Designing a nanobody against a Microvirga DUF6894 family protein

The chemical problem at this site is to cover greasy side chains while accommodating the acidic and polar ones beside them. The target, a DUF6894 family protein from an unclassified Microvirga (possibly a single domain of it), presents this mixture across its strands, loops and a helical stretch. Every structure and binding effect described here is a computed prediction, and nothing has been measured.

Target sequence: MLYFFHVQLKEDVVCDTSGVELPDIESARSIALQSARELVAEAVRLGRDTDFEAILVADVHGSPIIHVAAGDVVPNSLRHQTRSPALL

Starting nanobody sequence: EVKLVESGGGLVQPGGSLRLSCAASGSISLLRVIGWYRQTPGKQRDLVADIIFGVITNYGDSVKGRFTISRDNTKNTVYLQMNSLKPEDTAVYYCYGKDFYNPEYWGQGTQVTVSS

Predicted starting complex, target first:
């Protein structure tokens, strides 16, 4: 089946106009998760904020079927621990 | 911005092999598509091979079974192994990338010539 991987930003959506043929929805979910991880990891590596909010997967009718938020790919232990950097 | 630089082109006899390399200045894991197109004079660029989301590979019909695309994230490089080369494979080969935010990137191209 054909799946479309859109990138949700704060004020825009970057649309995938080509789509990709995948055997099942679980393949699409795995790709969406890994794509979101790569985009979040790059923001962390560069030490900067990002407009990236989510990967949206749609079917051929444009219906959204998967939503992977940037926060969904942050390990749980990191989401529950917030500390200010120590000043020297 | 990503800069793509091809290498490995040259002259080879029919039935021979070449390996093309494309080095990227940015992380290739941030490209939803990376791959190779080729162009002969007077024609548009044709897909040779690409990797989508780092896992799905596609090949043009005329190169299936003869060419293999691969990538090495640690070297930030994509490869095209070209075996059983034919005169019709003669073209300029371009590295191509498309990031998650839609900008497209093209290399300057490398000439492959298959001739007796």
């Amino acid at each position: 089946m054909l799946y479309f991987f859109h990138v949700q930003l704060k004020e825009d959506v970057v649309c995938d106009t080509s789509g990709v043929e995948l055997p099942d929805i679980e393949s699409a979910r795995s790709i969406a998760l890994q794509s979101a991880r790569e985009l979040v990891a790059e923001a962390v590596r560069l030490g900067r904020d990002t407009d990236f909010e989510a990967i949206l997967v749609a079917d051929v009718h444009g219906s959204p079927i998967i939503h992977v938020a940037a926060g969904d790919v942050v390990p749980n232990s990191l989401r529950h621990q917030t500390r200010s950097p120590a000043l020297l | 911005e990503v800069k793509l630089v091809e290498s490995g082109g040259g002259l080879v006899q029919p039935g021979g092999s070449l390996r093309l390399s494309c080095a990227a200045s940015g992380s290739i894991s941030l490209l939803r598509v990376i791959g190779w197109y080729r162009q002969t004079p007077g024609k548009q660029r044709d897909l040779v091979a690409d990797i989508i989301f780092g896992v799905i590979t596609n090949y043009g019909d005329s190169v299936k079974g003869r060419f293999t695309i691969s990538r090495d994230n640690t070297k930030n490089t994509v490869y095209l192994q070209m075996n059983s080369l034919k005169p019709e494979d003669t073209a300029v080969y371009y590295c191509y990338g498309k990031d998650f935010y839609n900008p497209e990137y093209w290399g300057q191209g490398t000439q492959v010539t298959v001739s007796s």

Residues are numbered sequentially along each chain, without an antibody numbering scheme. In the starting model, the binder's CDR1 meets the target's Asp16, Glu38, Leu39 and Glu42, CDR2 covers the patch around Val20 and Ile31, and CDR3 reaches from the strands to Ser35 and Leu39. All mutations are in the binder. Each design is made from the current lead, initially the starting nanobody, and compared with it.

The first design, p.Arg32Gly, removes a CDR1 side chain that forms a salt bridge with target Asp16 and a hydrogen bond to the backbone of target Phe5. It ranks far lower, and no reliable binding pose emerges. Glycine has neither the charge nor the reach of arginine, which probably anchors this loop.

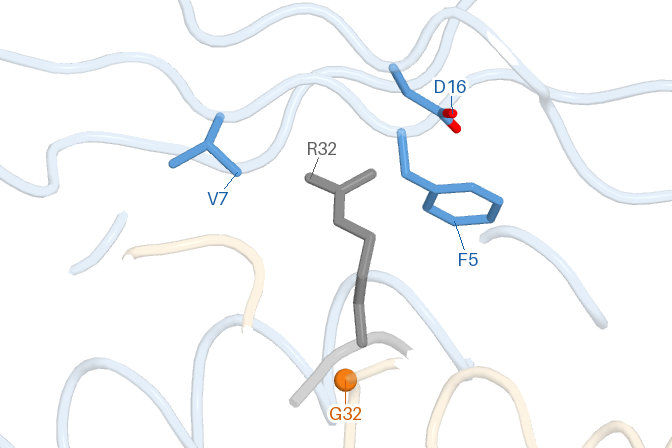
The p.Arg32Gly variant laid onto the earlier pose near target Phe5, Val7 and Asp16, with the old side chain gray, the new one orange and target residues blue. In every panel, a dashed line is a polar contact in that particular model; some don't hold up in repeat predictions, and the text doesn't count them.

In CDR3, p.Phe100Ser replaces a ring that rests against the target's helical Ser35 and Leu39. The modelled interface deteriorates, and the binder's placement becomes uncertain. A small polar side chain presumably leaves this surface uncovered.

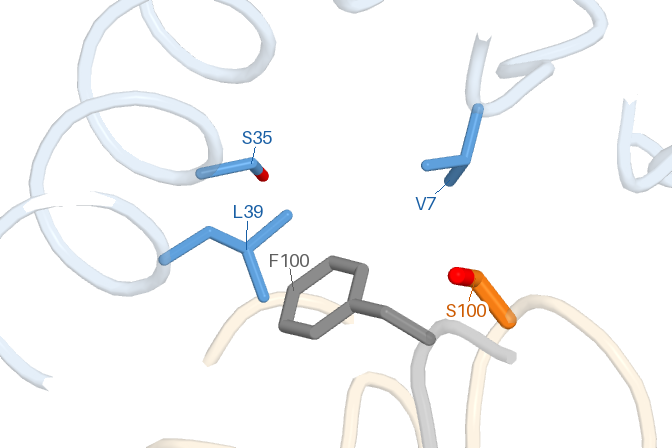
The p.Phe100Ser variant on the earlier pose, beside target Val7, Ser35 and Leu39.

The next design combines p.Leu30Ile, p.Arg32Ser and p.Val55Ala. Binder Leu30 touches target Leu39 and Glu42, Arg32 pairs with target Asp16, and Val55 in CDR2 meets target Ile31. The combination ranks far lower, with no dependable pose. Losing the arginine could be enough to explain this, so little can be said about the other mutations.

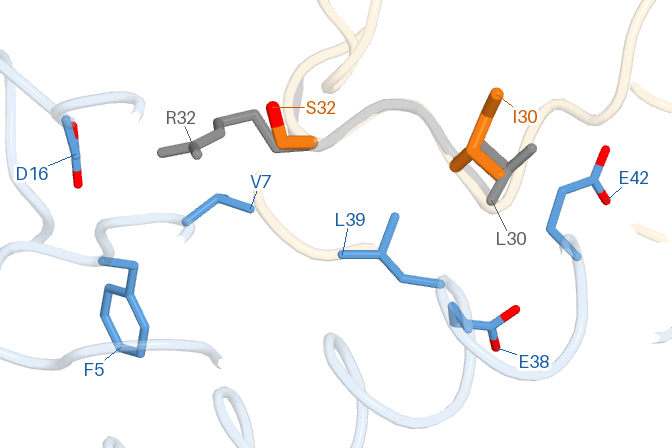
Mutations p.Leu30Ile and p.Arg32Ser on the earlier pose, with target Phe5, Asp16, Leu39 and Glu42.

With p.Ile56Val, a CDR2 side chain lying against the target's strand residues Val20 and Leu22 loses one carbon. The modelled interface improves, and this design becomes the current lead. Valine keeps the Val20 contact but no longer reaches Leu22. The shorter side chain may sit more comfortably, though the contacts alone do not explain the gain.

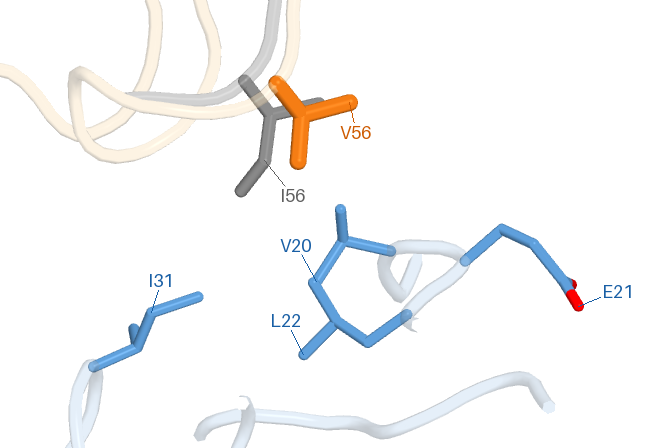
Mutation p.Ile56Val beside target Val20, Glu21, Leu22 and Ile31.

On this background, p.Phe100Val exchanges the ring over target Ser35 and Leu39 for a small branched hydrocarbon. The design ranks lower. Valine still touches Leu39 but loses Ser35, suggesting that the position needs size as well as hydrophobicity.

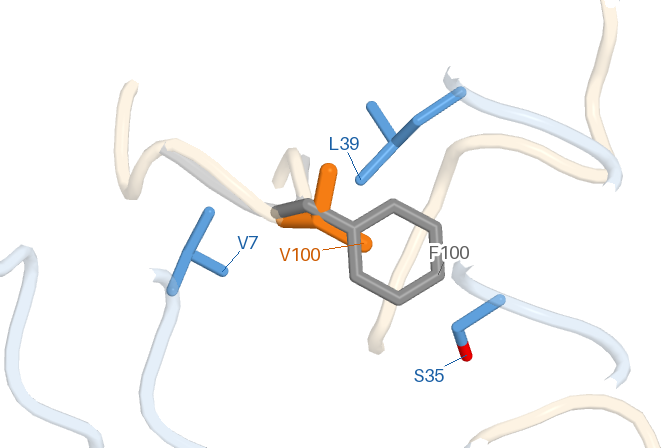
Mutation p.Phe100Val near target Val7, Ser35 and Leu39.

Mutation p.Phe100Gly removes the side chain facing target Ser35 and Leu39 altogether. The modelled interface deteriorates sharply, leaving no trustworthy pose. The likely cause is an empty space against the helix, perhaps compounded by a more flexible CDR3.

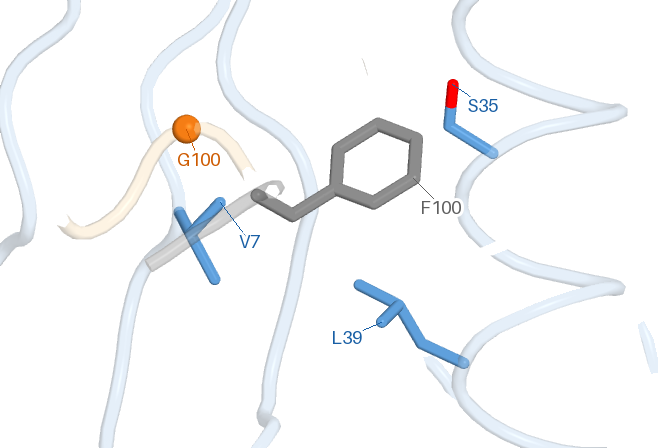
The p.Phe100Gly variant on the earlier pose, with target Val7, Ser35 and Leu39.

Another design brings together p.Phe53Tyr, p.Tyr101Asn and p.Asn102Val. In CDR2, Phe53 sits among target Phe5, Val20 and Ile31. In CDR3, Tyr101 covers target Val7, Leu9 and Leu39, while Asn102 touches target Val14 and hydrogen-bonds to the backbone of Cys15. This design ranks far lower and cannot be placed with confidence. Giving up both a ring and a backbone hydrogen bond is plausibly costly, but the effects cannot be separated.

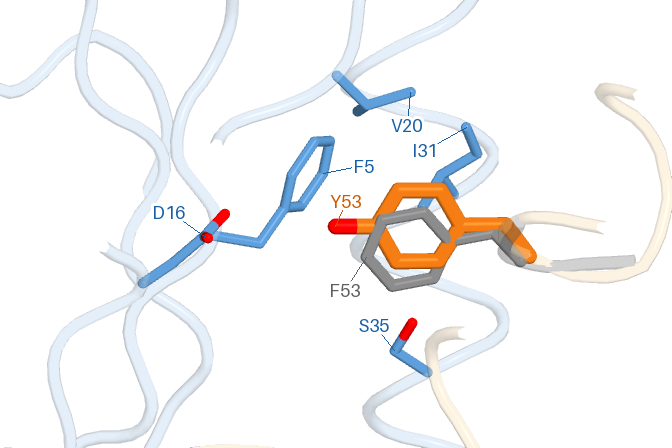
Mutation p.Phe53Tyr on the earlier pose, among target Phe5, Val20 and Ile31.

Mutation p.Phe100Gln puts a flexible amide where the ring meets target Ser35 and Leu39. The result ranks far lower, and its pose is unresolved. Glutamine has length but lacks the broad nonpolar face that seems to suit this surface.

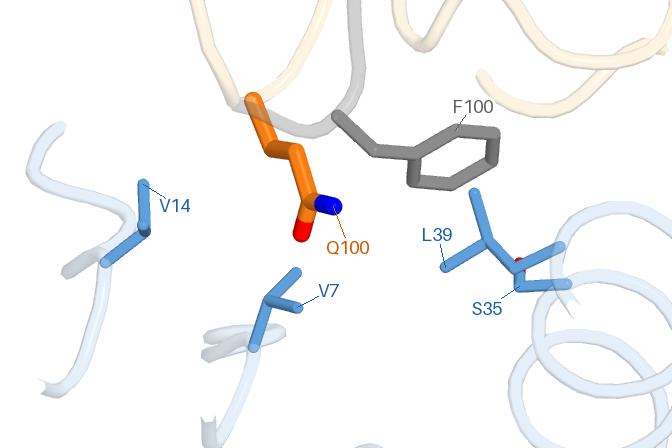
The p.Phe100Gln variant on the earlier pose, near target Val7, Val14, Ser35 and Leu39.

Next come p.Ser29Asn, p.Val55Arg and p.Phe100Trp together. Binder Ser29 hydrogen-bonds to target Glu38, Val55 touches target Ile31, and Phe100 lies over target Ser35 and Leu39. The modelled interface deteriorates. Asn29 touches Glu38 without the hydrogen bond, while Arg55 keeps Ile31 and bonds to target Ser30. Trp100 extends its contacts to the target's Phe5, Val7 and Ile55, and binder Asn102 loses its backbone hydrogen bond. The larger ring may displace CDR3, although no single mutation can be blamed.

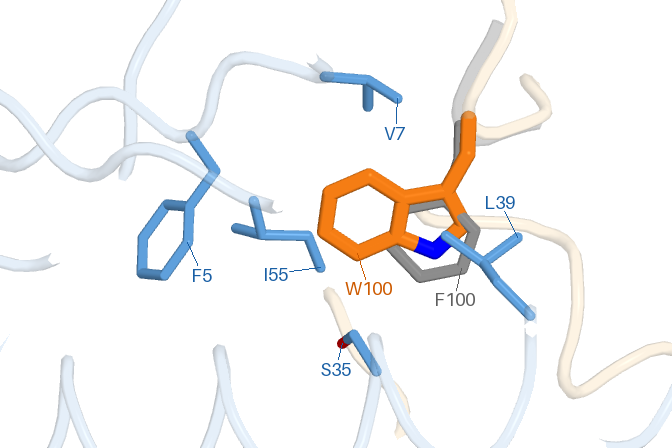
Mutation p.Phe100Trp with target Phe5, Val7, Ser35, Leu39 and Ile55.

A design with p.Arg32Asn, p.Tyr101Phe and p.Asn102Gly alters the residues that engage, respectively, target Asp16 and Phe5, the Val7, Leu9 and Leu39 patch, and Val14 and Cys15. It ranks far lower, without a credible pose. The missing arginine is again a likely cause, so this is no clean test of phenylalanine at binder position 101.

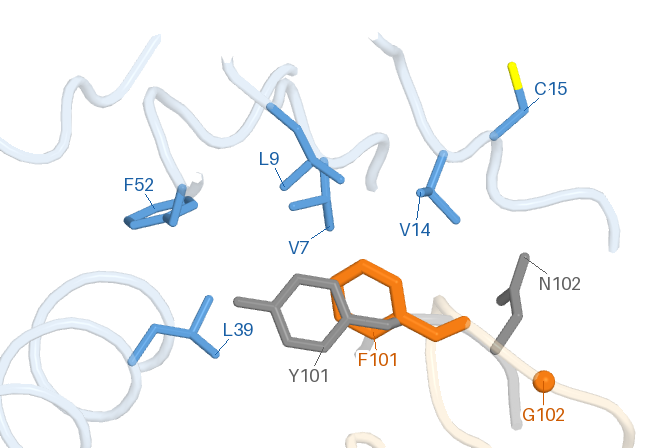
Mutations p.Tyr101Phe and p.Asn102Gly near target Val7, Leu9, Val14, Cys15 and Leu39.

On its own, p.Asn102Tyr replaces the small amide that touches target Val14 and bonds to the Cys15 backbone. The design ranks lower. Tyrosine makes no lasting contact with the target, probably because it cannot reproduce the amide's close approach to the main chain.

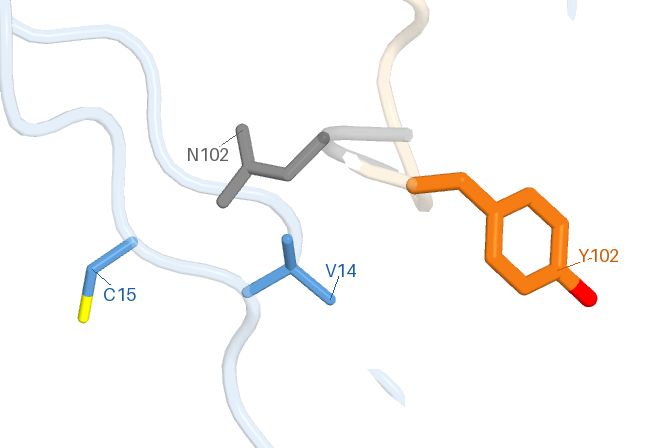
Mutation p.Asn102Tyr beside target Val14 and Cys15.

Mutations p.Leu30Ile, p.Phe53Tyr and p.Asn102Leu are then combined. In the current lead, Leu30 touches target Glu38, Leu39 and Glu42, Phe53 meets target Phe5, Val20 and Ile31, and Asn102 engages target Val14 and Cys15. The modelled interface deteriorates. Ile30 retains only Glu42, Tyr53 keeps the same neighbours, and Leu102 touches Val14 without the backbone bond. Binder Phe100 picks up target Val7, but this apparently does not offset the losses.

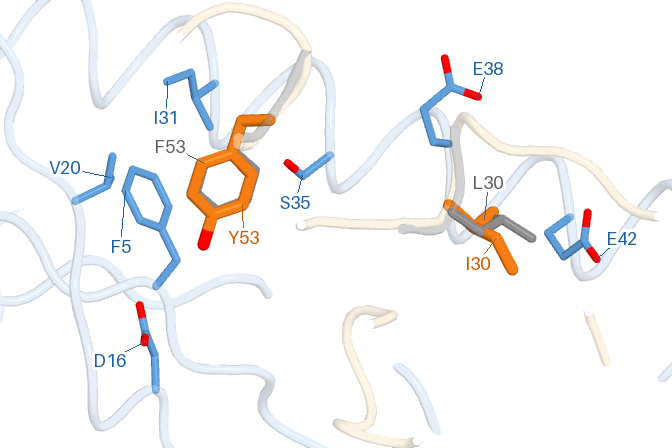
Mutations p.Phe53Tyr and p.Leu30Ile with target Phe5, Val20, Ile31, Glu38 and Glu42.

With p.Arg32Gln, a neutral amide replaces the charged group that engages target Asp16 and the Phe5 backbone. This design ranks far lower and has no well-defined pose. Glutamine can still donate hydrogen bonds, so arginine's charge, its longer reach, or both appear to matter.

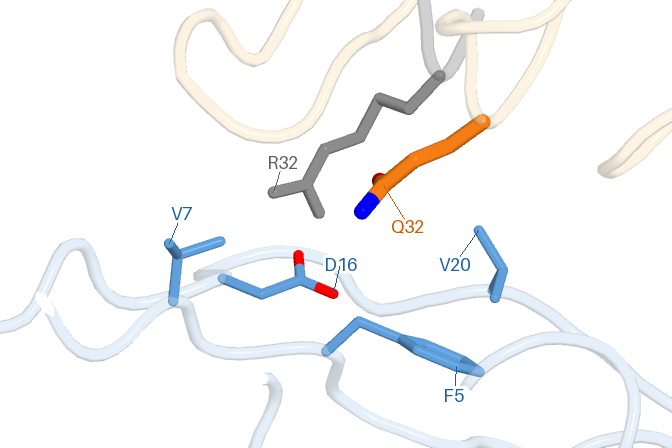
Mutation p.Arg32Gln near target Phe5, Val7, Asp16 and Val20.

Mutation p.Ile28Arg changes a CDR1 residue that has no persistent target contact. The design ranks about the same, and the current lead is retained. Arg28 forms a salt bridge with target Glu42 but also approaches target Arg48, while binder Ser29 loses some contact with target Glu38. Attraction and repulsion may roughly cancel.

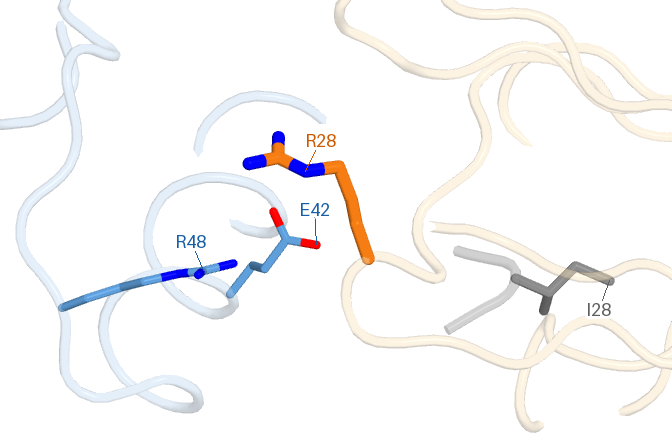
Mutation p.Ile28Arg with target Glu42 and Arg48, the old binder laid onto the new pose.

The following design carries p.Val55Arg, p.Phe100Tyr and p.Pro103Asp. Val55 touches target Ile31, Phe100 covers target Ser35 and Leu39, and Pro103 in CDR3 makes no regular contact. The modelled interface improves, and these mutations join Val56 in the current lead. Arg55 keeps Ile31 and hydrogen-bonds to target Ser30 and Gln34. Tyr100 preserves the ring contacts and bonds to Ser35, Asp103 stays clear of the target, and the backbone of binder Phe53 gains a bond to Gln34. Meanwhile, binder Arg32 loses its bond to the Phe5 backbone, and Tyr101 loses target Val7 and Leu9. Better polar pairing along the helix may outweigh these losses, but no mutation is isolated, and Arg55 also appears in a lower-ranking design.

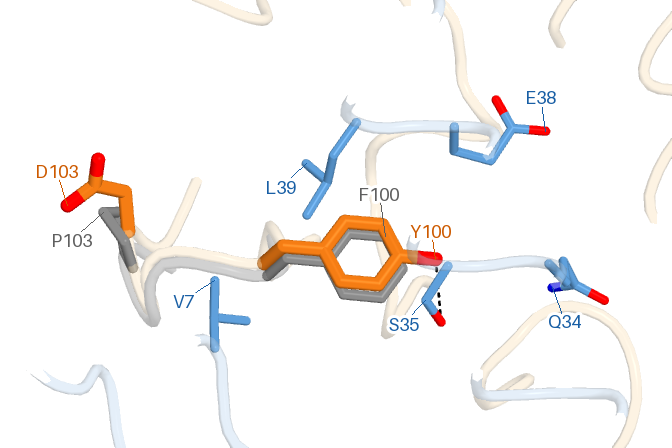
Mutations p.Phe100Tyr and p.Pro103Asp near target Gln34, Ser35, Glu38 and Leu39.

Within CDR2, p.Phe53Ile, p.Arg55His and p.Val56Arg change the ring among target Phe5, Val20 and Ile31, the arginine bonded to target Ser30 and Gln34, and the valine on Val20. The design ranks far lower. Ile53 and Arg56 keep their hydrophobic neighbours, and His55 touches target Leu22 and Ile31, but the loop's hydrogen bonds to Ser30 and Gln34 disappear. That loss may matter more than the contacts gained by binder Arg32, Tyr100 and Tyr101.

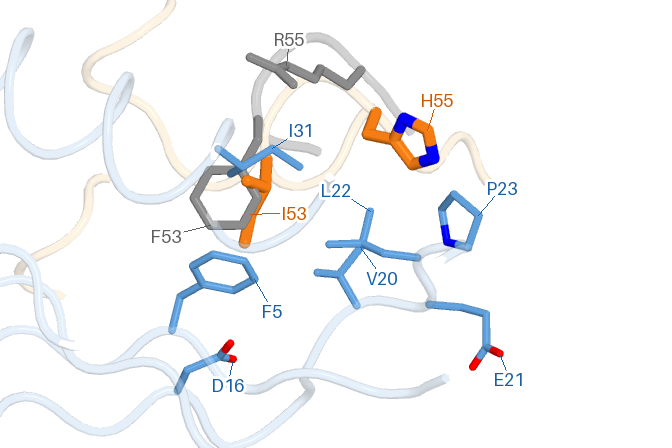
Mutations p.Phe53Ile and p.Arg55His with target Phe5, Val20, Leu22 and Ile31.

A design with p.Leu30Asp, p.Phe53Ile and p.Arg55Pro replaces the leucine against target Glu38 and Glu42, the ring among target Phe5, Val20 and Ile31, and the arginine bonded to target Ser30 and Gln34. The modelled interface deteriorates severely, and no convincing pose remains. Aspartate would face like charges, and proline cannot supply arginine's hydrogen bonds, though their individual effects are unknown.

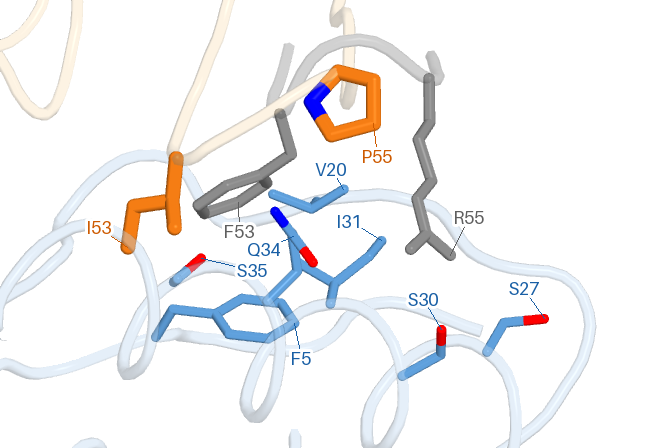
Mutations p.Phe53Ile and p.Arg55Pro on the earlier pose, near target Phe5, Val20, Ser30, Ile31 and Gln34.

The best design overall carries p.Val55Arg, p.Ile56Val, p.Phe100Tyr and p.Pro103Asp. It ranks far higher than the starting nanobody, and its interface is predicted with confidence.

Final sequence: EVKLVESGGGLVQPGGSLRLSCAASGSISLLRVIGWYRQTPGKQRDLVADIIFGRVTNYGDSVKGRFTISRDNTKNTVYLQMNSLKPEDTAVYYCYGKDYYNDEYWGQGTQVTVSS

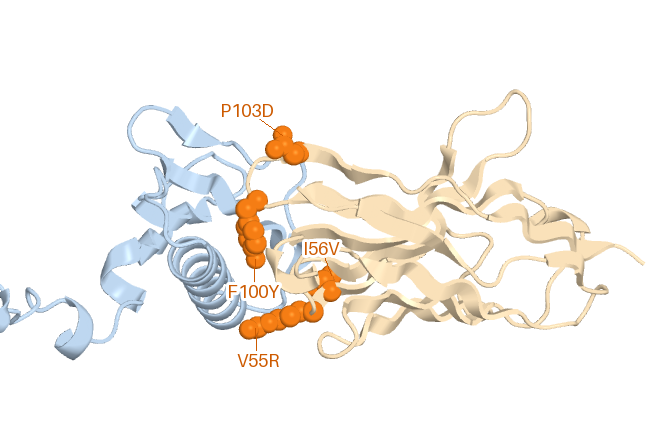
The whole final complex, with the target pale blue, the binder pale orange and side chains that differ from the start as orange spheres.

Against this target, the predictions most clearly favor arginine at binder position 32, paired with target Asp16, and phenylalanine or tyrosine at position 100, over target Ser35 and Leu39. They also favor a compact valine at position 56 against target Val20 and asparagine at position 102 for the target's Cys15 backbone. With support only from combined mutations, they favor binder Ser29 and Leu30 beside the helical glutamates, Phe53 in the hydrophobic patch, Arg55 reaching target Ser30 and Gln34, and Tyr101 against target Leu39. They argue against neutral replacements at binder position 32, small or nonaromatic residues at 100, and giving up the backbone hydrogen bond at 102. Extra contacts and salt bridges bring no assured gain in predicted binding, particularly when an existing hydrogen bond is lost or a like charge sits nearby.